Mutating a minibinder against a Nostocales isopropylmalate/homocitrate/citramalate synthase

The target, possibly a single domain of this synthase, has the sequence: MDMKSDFLYPHKAYHGVTTPENLKFDAMLQYFTQRVDYIVGLETNGKLPSVEAFEKIQSLWEQLDNLKKELGIGKSSSNGDQK

The starting design, a helical minibinder of 94 residues, has the sequence: HSSLSAASRARRRRRHRRRFVELLEKLVLAAKEELENNPGLSLEEALDKIIENHGEEIYEAFREAYPDEAEAMSEEEFRRFIKSLMEIIFMMLQ

Backbone model:
């Protein structure tokens, strides 16, 4: 609904300085990838069973999803309150 | 030329962002150990000490990772932002 312009012209998704909420989420996406990489490394080296690696990654994703909701990521800023 | 240059800049930016969050995790892990060793210490107190003792180092890493945002932030905004990030990292490490 809000992404039609960005979808049709996807050369630069974001223009200049981002909001504090988007900045936090970007940093936590970086952190998420590093935690996942660490977990995969443990599994690859035989230090962590594959099912446990999956469960740890699932837990991280759930925490990231909760953060996304808390910060309002992907919602219109005019829609941040209600309605 | 410009696409190779753009890819090189993107890889460098990714490295700086990785280093920034690695620094924060290292400091949060140190705070976690301190909390375990000092039952009367709160998370807020531990993080405030980290910002007091390491704020310049954190800011330098942040500036390399997010230069436009670092330039736009006041010191007060930066301190609140970093404390908020460390709180989130702490919760994710539980």
């Amino acid at each position: 609904m809000d992404m039609k312009s960005d979808f049709l012209y996807p050369h630069k998704a974001y223009h200049g300085v981002t909001t504090p909420e988007n900045l936090k989420f970007d940093a936590m996406l970086q952190y998420f990838t590093q935690r996942v990489d660490y977990i995969v490394g443990l599994e690859t080296n035989g230090k962590l069973p594959s099912v446990e690696a999956f469960e740890k990654i699932q837990s991280l994703w759930e925490q990231l999803d909760n953060l996304k909701k808390e910060l309002g990521i992907g919602k219109s800023s005019s829609n941040g309150d209600q309605k | 030329h410009s696409s190779l240059s753009a890819a090189s800049r993107a890889r460098r930016r990714r490295r700086h962002r990785r280093r920034f969050v690695e620094l924060l995790e290292k400091l949060v892990l140190a705070a976690k150990e301190e909390l375990e060793n000092n039952p009367g210490l709160s998370l807020e107190e531990a993080l405030d000490k980290i910002i007091e003792n390491h704020g310049e180092e954190i800011y330098e890493a942040f500036r390399e990772a997010y230069p436009d945002e670092a330039e736009a932030m006041s010191e007060e905004e930066f301190r609140r932002f970093i404390k908020s990030l460390m709180e989130i990292i702490f919760m994710m490490l539980q």

The site on the target is mostly helical. Leu23, Ala27, Met28 and Tyr31 form a largely nonpolar strip, bordered by Lys24, Asp26, Gln30, Gln34 and Arg35. A loop carrying Tyr14, Val17 and Thr18 lies toward one end, and Leu60, Gln63 and Leu67 lie toward the other. Every structure and outcome here is a prediction from a modeled complex, not a measurement.

In the starting design, the binder's first helix sets Val21 against the strip and forms salt bridges from Arg17 to target Asp26 and from Glu25 to target Arg35. Binder Phe62, Tyr66, Glu69 and Phe81 gather around target Leu23, while the fourth helix covers target Met28. Each step mutates the running best, initially this design, and mutations carry forward only when the prediction improves.

Is a variant with Asp68 to Lys, Ser84 to Arg and Ile88 to Phe predicted to outperform the starting design in binding the target? No, it is predicted to do far worse. Beforehand, binder Asp68 on the third helix grazes target Val17. On the fourth helix, Ser84 hydrogen bonds to target Lys24 and Ile88 rests against target Met28 and Leu67. The variant cannot be placed reliably on the target, so its contacts are unknown. Arginine may repel Lys24 and phenylalanine may crowd the surface, but the effects of the three mutations cannot be separated.

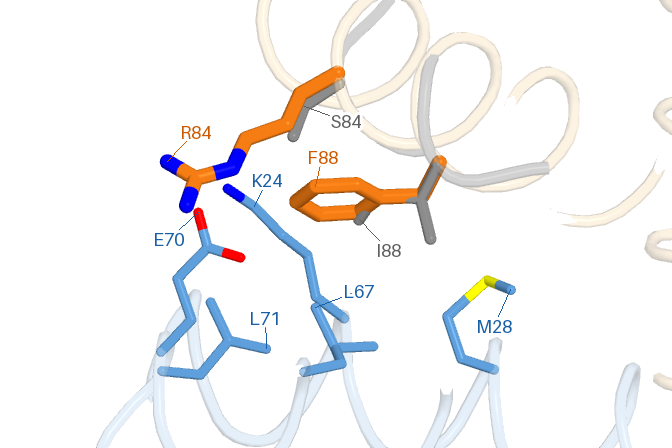
Ile88 to Phe and Ser84 to Arg are laid onto the earlier pose near target Lys24, Met28 and Leu67, with old side chains gray, new ones orange and target residues blue. In every panel, a dashed line is a polar contact in that particular model; only those that persist from model to model count as bonds in the text.

How does Ile88 to Ser change the predicted affinity for the target? It raises it, and this variant becomes the running best. The isoleucine lies against target Met28 and Leu67. Serine gives up Leu67, stays in contact with Met28 and adds a hydrogen bond to target Lys24, while binder Met92 now reaches target Leu60. A small hydroxyl side chain seems to suit this border between nonpolar and charged surface, perhaps also letting the fourth helix settle more comfortably.

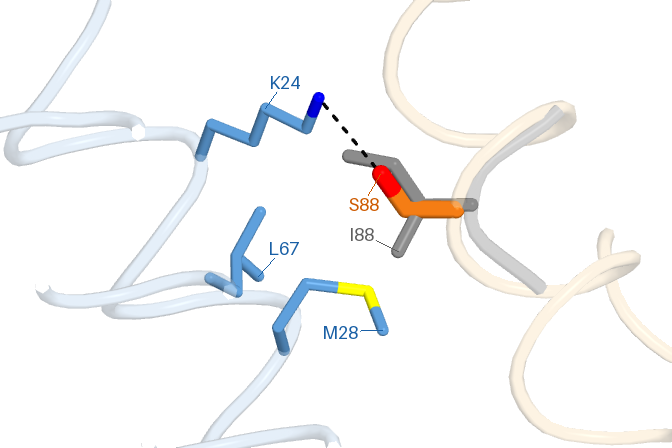
Binder Ile88 to Ser is shown with target Lys24, Met28 and Leu67.

Is the Asp68 to Arg variant modeled as a stronger binder than the running best? No, the two come out about equal, so Asp68 stays. Either side chain only brushes Gly16 and Val17 in the target's loop. Reversing a charge can matter greatly in a salt bridge, but this peripheral position has no charged partner among its contacts, which probably explains the tolerance.

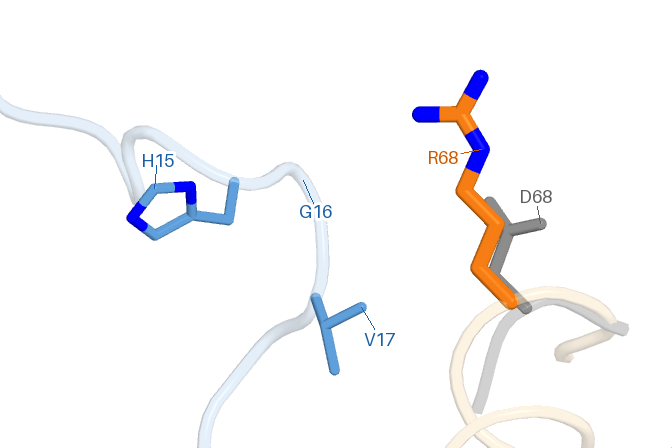
Binder Asp68 to Arg is shown beside target His15, Gly16 and Val17.

What is the expected affinity change for Ser84 to Asp? There is none to speak of, and Ser84 is retained. The serine's hydrogen bond to target Lys24 gives way to a salt bridge, with the aspartate lying against the same lysine. A charged group is costly to strip of water, so the new pair may be worth no more than the neutral bond it replaces.

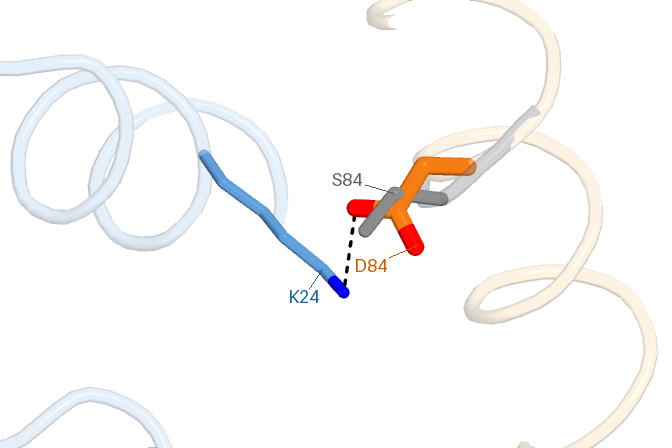
Binder Ser84 to Asp is shown with target Lys24.

Does Arg18 to Lys reduce the binder's predicted affinity? No, it leaves it about as it is, and the running best stands. On the binder's first helix, Arg18 leans on target Gln34, whereas the shorter lysine only skims Gln30 and Gln34. The positive charge is conserved, and the loosened contact apparently contributes little.

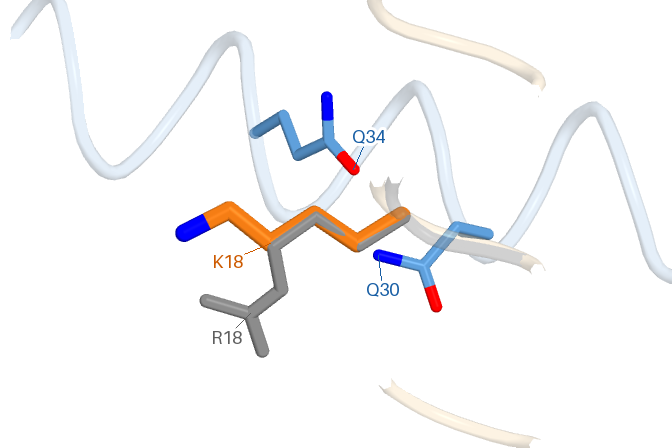
Arg18 to Lys is shown near target Gln30 and Gln34, with the old binder laid onto the new pose.

Is the Phe62 to Leu variant expected to outperform the running best? No, its predicted binding is on par, and Phe62 stays. The phenylalanine reaches from the binder's second helix to target Leu23, while leucine makes no lasting contact with the target. Binder Tyr66 also loses its hydrogen bond to the backbone of target Ala27. The contacts do not explain why these losses cost so little, though other binder residues around Leu23 may cover it well enough.

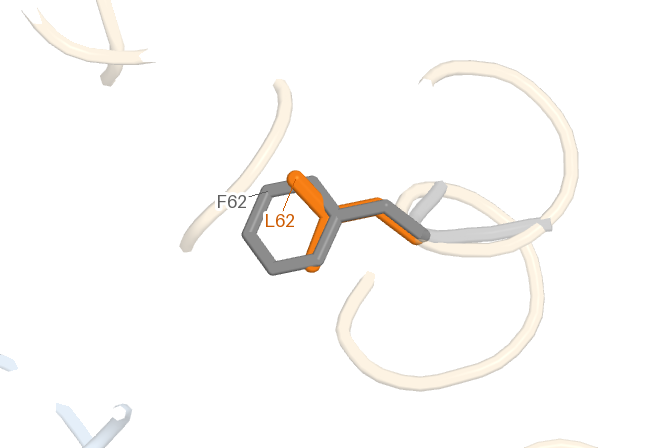
Phe62 to Leu is shown with the old binder laid onto the new pose and no target residue near enough to draw.

How does Arg18 to Tyr change affinity in the model? It probably leaves it unchanged, so the mutation is dropped. Tyrosine lies against target Gln34 as arginine does, and the bond from binder Tyr66 to the backbone of target Ala27 again disappears. Together with the lysine result, this suggests that binder position 18 needs neither a positive charge nor one particular shape.

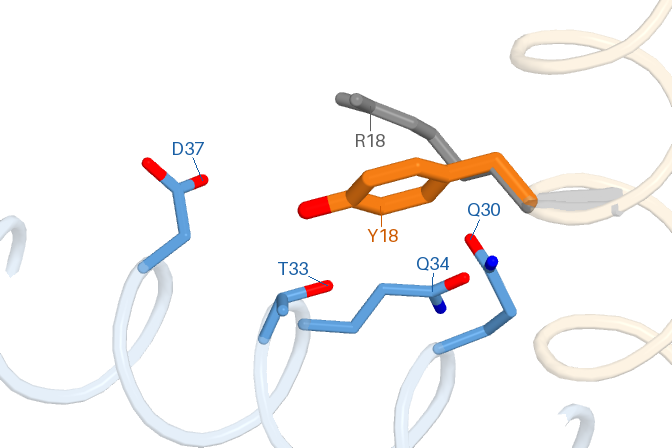
Binder Arg18 to Tyr is shown with target Gln30, Thr33, Gln34 and Asp37.

Do Tyr66 to Asp, Asp68 to His and Ala72 to Trp together make a stronger predicted binder? No, the variant is predicted to be far weaker and is discarded. In the running best, Tyr66 extends from a binder loop to touch target Leu23 and Asp26, hydrogen bonding to Asp26 and the backbone of Ala27. Binder Asp68 is marginal, and Ala72 has no stable contact. No dependable pose emerges for the variant. Replacing the ring with a negative charge next to target Asp26 is a plausible cause, although the bulky tryptophan or the histidine could contribute.

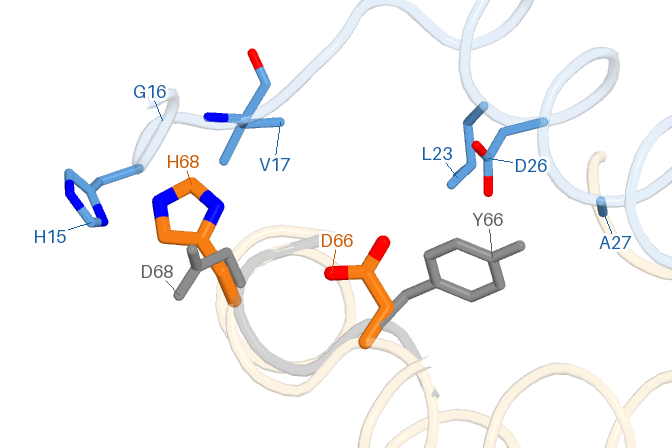
Tyr66 to Asp and Asp68 to His are laid onto the earlier pose near target Val17, Leu23, Asp26 and Ala27.

What change in affinity is expected from Glu22 to Gln? Hardly any, and Glu22 remains. The glutamate on the binder's first helix only just reaches target Gln34, and glutamine sits more fully against it. Removing the charge and firming up this polar edge contact seem to make little net difference.

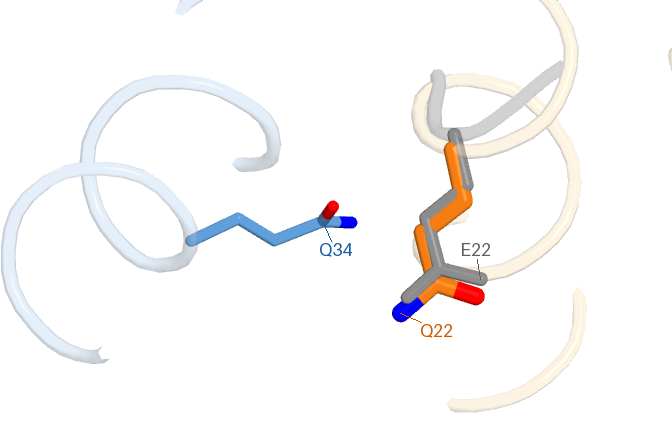
Binder Glu22 to Gln is shown with target Gln34.

Do Arg17 to Gln, Glu69 to Lys and Phe81 to Met reduce the computed affinity? Yes, by a large margin, and none is kept. Binder Gln17 hydrogen bonds to target Gln30 but loses the arginine's salt bridge with Asp26. Binder Met81 still meets target Leu23 but lacks the phenylalanine's contact with Lys24, which binder Leu85 now touches. Binder Lys69, like the glutamate, contacts target Thr18 and Leu23 and bonds to the Thr18 backbone. The lost salt bridge and aromatic packing are the most visible explanations, but the charge reversal could also matter.

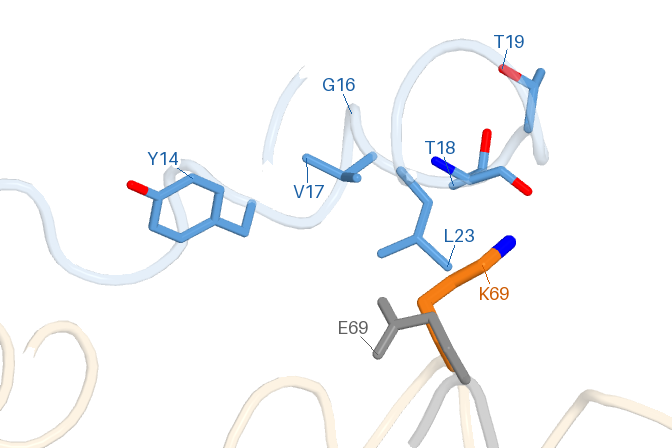
Binder Glu69 to Lys is shown with target Tyr14, Val17, Thr18 and Leu23.

Is it fair to say that Met92 to Tyr beats the running best in predicted binding? No, it underperforms and is set aside. Near the end of the binder's fourth helix, Met92 touches target Met28, Tyr31, Leu60 and Gln63. Tyrosine keeps all of these, adds target Phe32 and hydrogen bonds to the backbones of Leu60 and Leu64. The contacts alone therefore do not explain the decline. Fitting a rigid ring and burying its hydroxyl may cost more than the new interactions return.

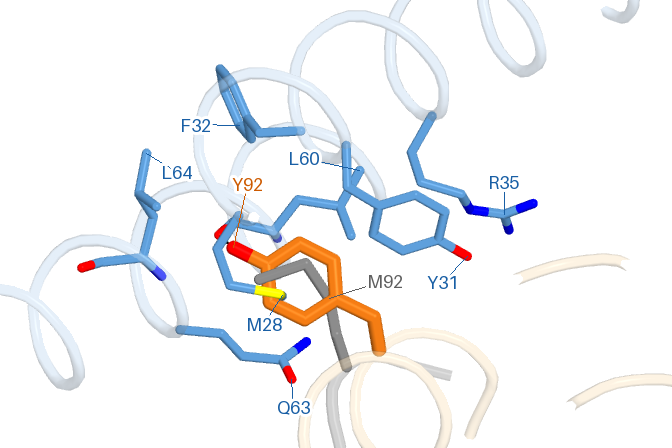
Binder Met92 to Tyr is shown among target Met28, Tyr31, Phe32, Leu60, Gln63 and Leu64.

How does Met91 to His alter the modeled affinity? It probably makes no difference, and Met91 stays. Both side chains make only glancing contact with target Gln63. Neighbors in a helix point about 100 degrees apart, which may be why binder position 91 is so much less engaged than position 92.

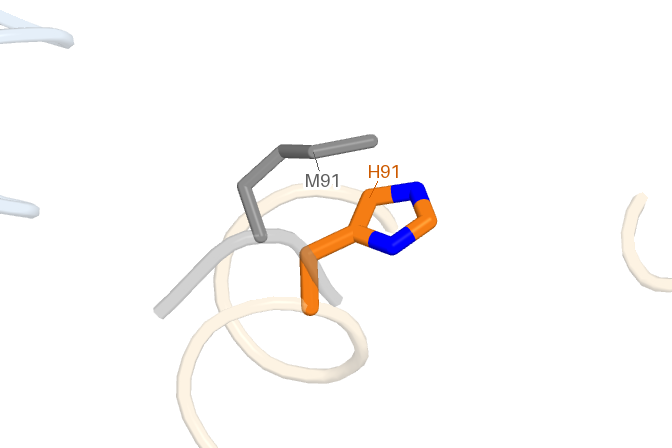
Binder Met91 to His is shown with no target residue close enough to draw.

Is a variant with Arg18 to Glu, Tyr66 to Lys and Met92 to Arg expected to bind more strongly than the running best? No, it is predicted to bind far more weakly, and all three are dropped. Its position on the target is too uncertain to assign contacts. The original residues meet target Gln34, the Leu23 and Asp26 region, and the patch around Met28, respectively. Since binder position 18 tolerates other mutations, suspicion falls on losing Tyr66 and on putting a charge into the largely nonpolar surroundings of position 92, though neither is tested alone.

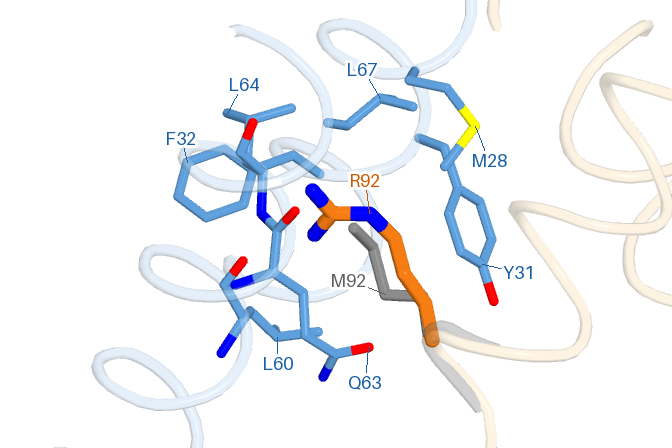
Met92 to Arg is laid onto the earlier pose among target Met28, Tyr31, Leu60 and Gln63.

What affinity change is predicted for Leu85 to Ile? Nothing appreciable, so Leu85 is retained. Leucine on the binder's fourth helix sits against target Ala27 and Met28. Isoleucine, which branches closer to the backbone, only grazes these and Lys24. A nonpolar side chain of the same size appears adequate even with a looser fit.

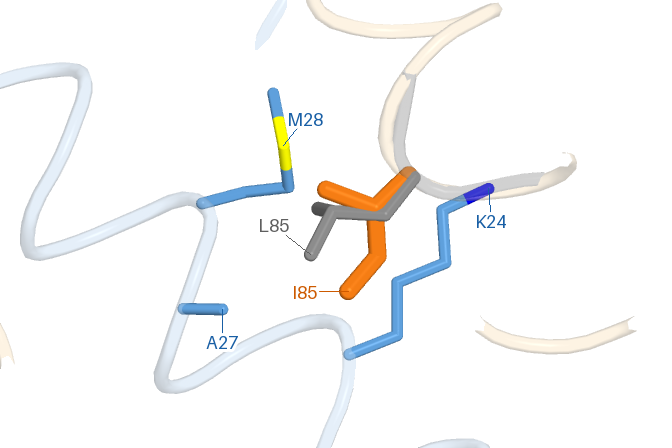
Leu85 to Ile is shown near target Lys24, Ala27 and Met28, with the old binder laid onto the new pose.

Does Ile89 to Val lower the expected affinity? No, it leaves it much the same, and Ile89 stays. Valine is one carbon smaller but still reaches target Met28 and Tyr31 from the fourth helix, although binder Met92 loses touch with target Gln63. Preserving the branched, nonpolar contact with the strip is probably enough.

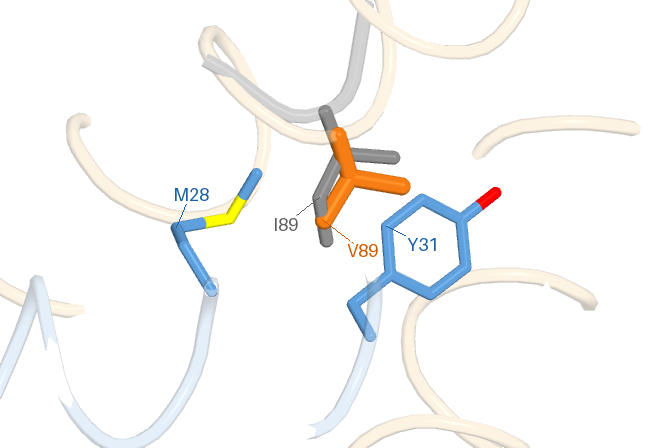
Binder Ile89 to Val is shown with target Met28 and Tyr31.

Is a variant with Glu22 to Lys, Glu71 to Phe and Met92 to Ile predicted to outperform the running best? Yes, and it becomes the running best, carrying all three mutations along with Ser88. On the binder's third helix, Glu71 has no lasting target contact, whereas Phe71 lies against target Tyr14. Binder Ile92 keeps only target Tyr31 from the methionine's contacts, and Lys22 brushes target Gln34 as the glutamate does. The aromatic pairing may help, as may a compact, less flexible side chain at position 92 or the removal of negative charge. This step does not separate them.

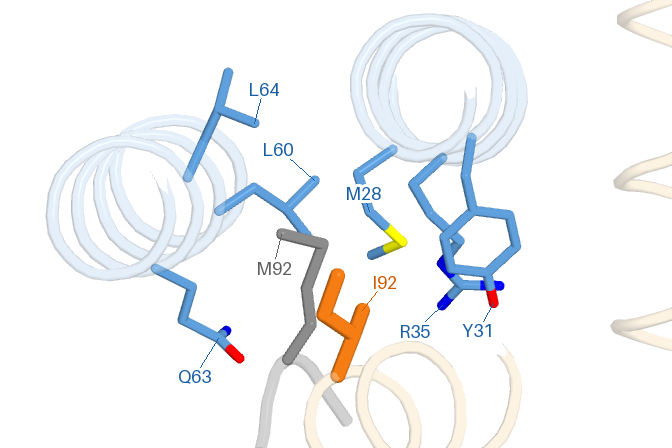
Binder Met92 to Ile is shown with target Met28, Tyr31, Leu60 and Gln63.

How does Phe71 to Leu change the predicted affinity? It probably leaves it unchanged, so Phe71 is kept. The ring's contact with target Tyr14 disappears, and leucine finds no steady replacement. That contact is thus unlikely to account for the preceding gain by itself. The benefit may instead come from removing binder Glu71, from the mutations at positions 22 and 92, or from their combination.

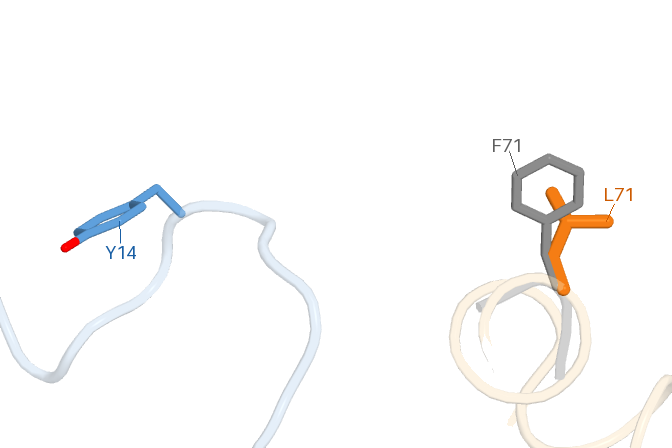
Binder Phe71 to Leu is shown with target Tyr14.

Do Val21 to Ile, Glu25 to Asp and Ala46 to Val give a stronger binder in the model? No, they give a weaker predicted binder and are not kept. Binder Glu25 hydrogen bonds to target Tyr31 and forms a salt bridge with Arg35. The shorter aspartate still touches Tyr31 but makes neither bond. Binder Ile21 adds target Gln34 to the valine's contacts with Ala27, Gln30 and Tyr31, and binder Ile92 gains target Gln63. Position 46, on the binder's second helix, stays out of the interface. Lost reach at position 25 is a likely cause, though extra bulk at either other position could contribute.

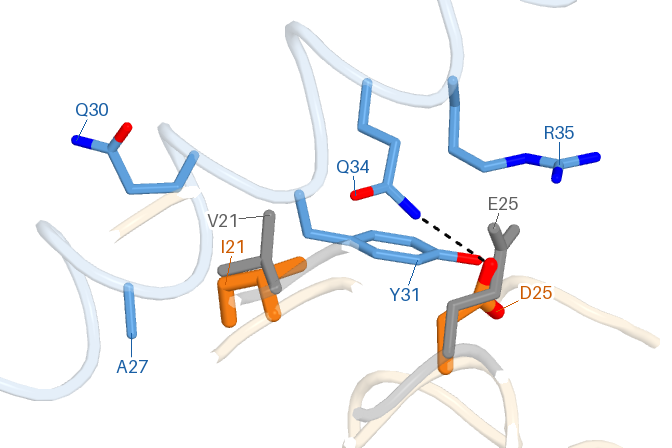
Binder Val21 to Ile and Glu25 to Asp are shown with target Ala27, Gln30, Tyr31, Gln34 and Arg35.

What is the expected affinity change for Arg18 to Pro, Val21 to Ile and Ile92 to Met? It is a decrease, so the running best holds. Binder Pro18 preserves a backbone hydrogen bond to target Gln34, Ile21 trades target Gln30 for Gln34, and Met92 spreads beyond target Tyr31 to Met28, Leu60, Gln63 and Leu64. Hydrogen bonds are lost from binder Arg14 to target Gln30 and from binder Tyr66 to the target's Ala27 backbone. Proline may distort the first helix, but Ile21 appears in the previous decline too, and restoring methionine may undo part of an earlier gain.

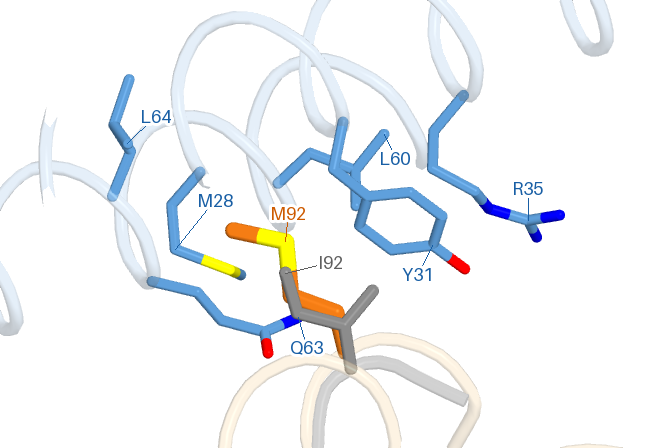
Binder Ile92 to Met is shown among target Met28, Tyr31, Leu60, Gln63 and Leu64.

The best design overall combines Glu22 to Lys, Glu71 to Phe, Ile88 to Ser and Met92 to Ile. It is predicted to bind far better than the starting design, and its interface is modeled with confidence.

Its sequence is: HSSLSAASRARRRRRHRRRFVKLLEKLVLAAKEELENNPGLSLEEALDKIIENHGEEIYEAFREAYPDEAFAMSEEEFRRFIKSLMESIFMILQ

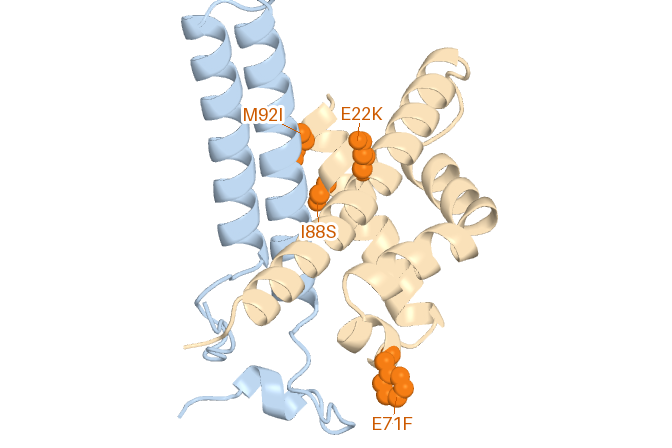
The whole final complex is shown with the target pale blue, the binder pale orange and the side chains that differ from the start as orange spheres.

The predictions favor a binder that covers the target's nonpolar strip and pairs with its polar borders. Binder Val21, Leu85, Ile89 and Ile92 supply aliphatic side chains over target Ala27, Met28 and Tyr31, while the rings of binder Tyr66 and Phe81 cover target Leu23. At the borders, the favored design keeps Arg17 and the Tyr66 hydroxyl for target Asp26, Glu69 by target Thr18, and a full-length Glu25 for target Tyr31 and Arg35. Support for binder positions 17, 21, 25, 66, 69 and 81 comes from contacts and combined mutations, so their individual importance is inferred.

The clearest single preference is serine over isoleucine at binder position 88, facing target Lys24 alongside either serine or aspartate at position 84. Lys22, Phe71 and Ile92 are favored as a group, with leucine serving about as well at position 71. Binder positions 18, 22, 62, 68 and 91 tolerate the single mutations tried. The predictions argue against tyrosine at position 92 and, less directly, against arginine there, a charged replacement for Tyr66, Arg84 paired with Phe88, and proline in the first helix. On this surface, they appear to reward well-matched size and chemistry more than added contacts.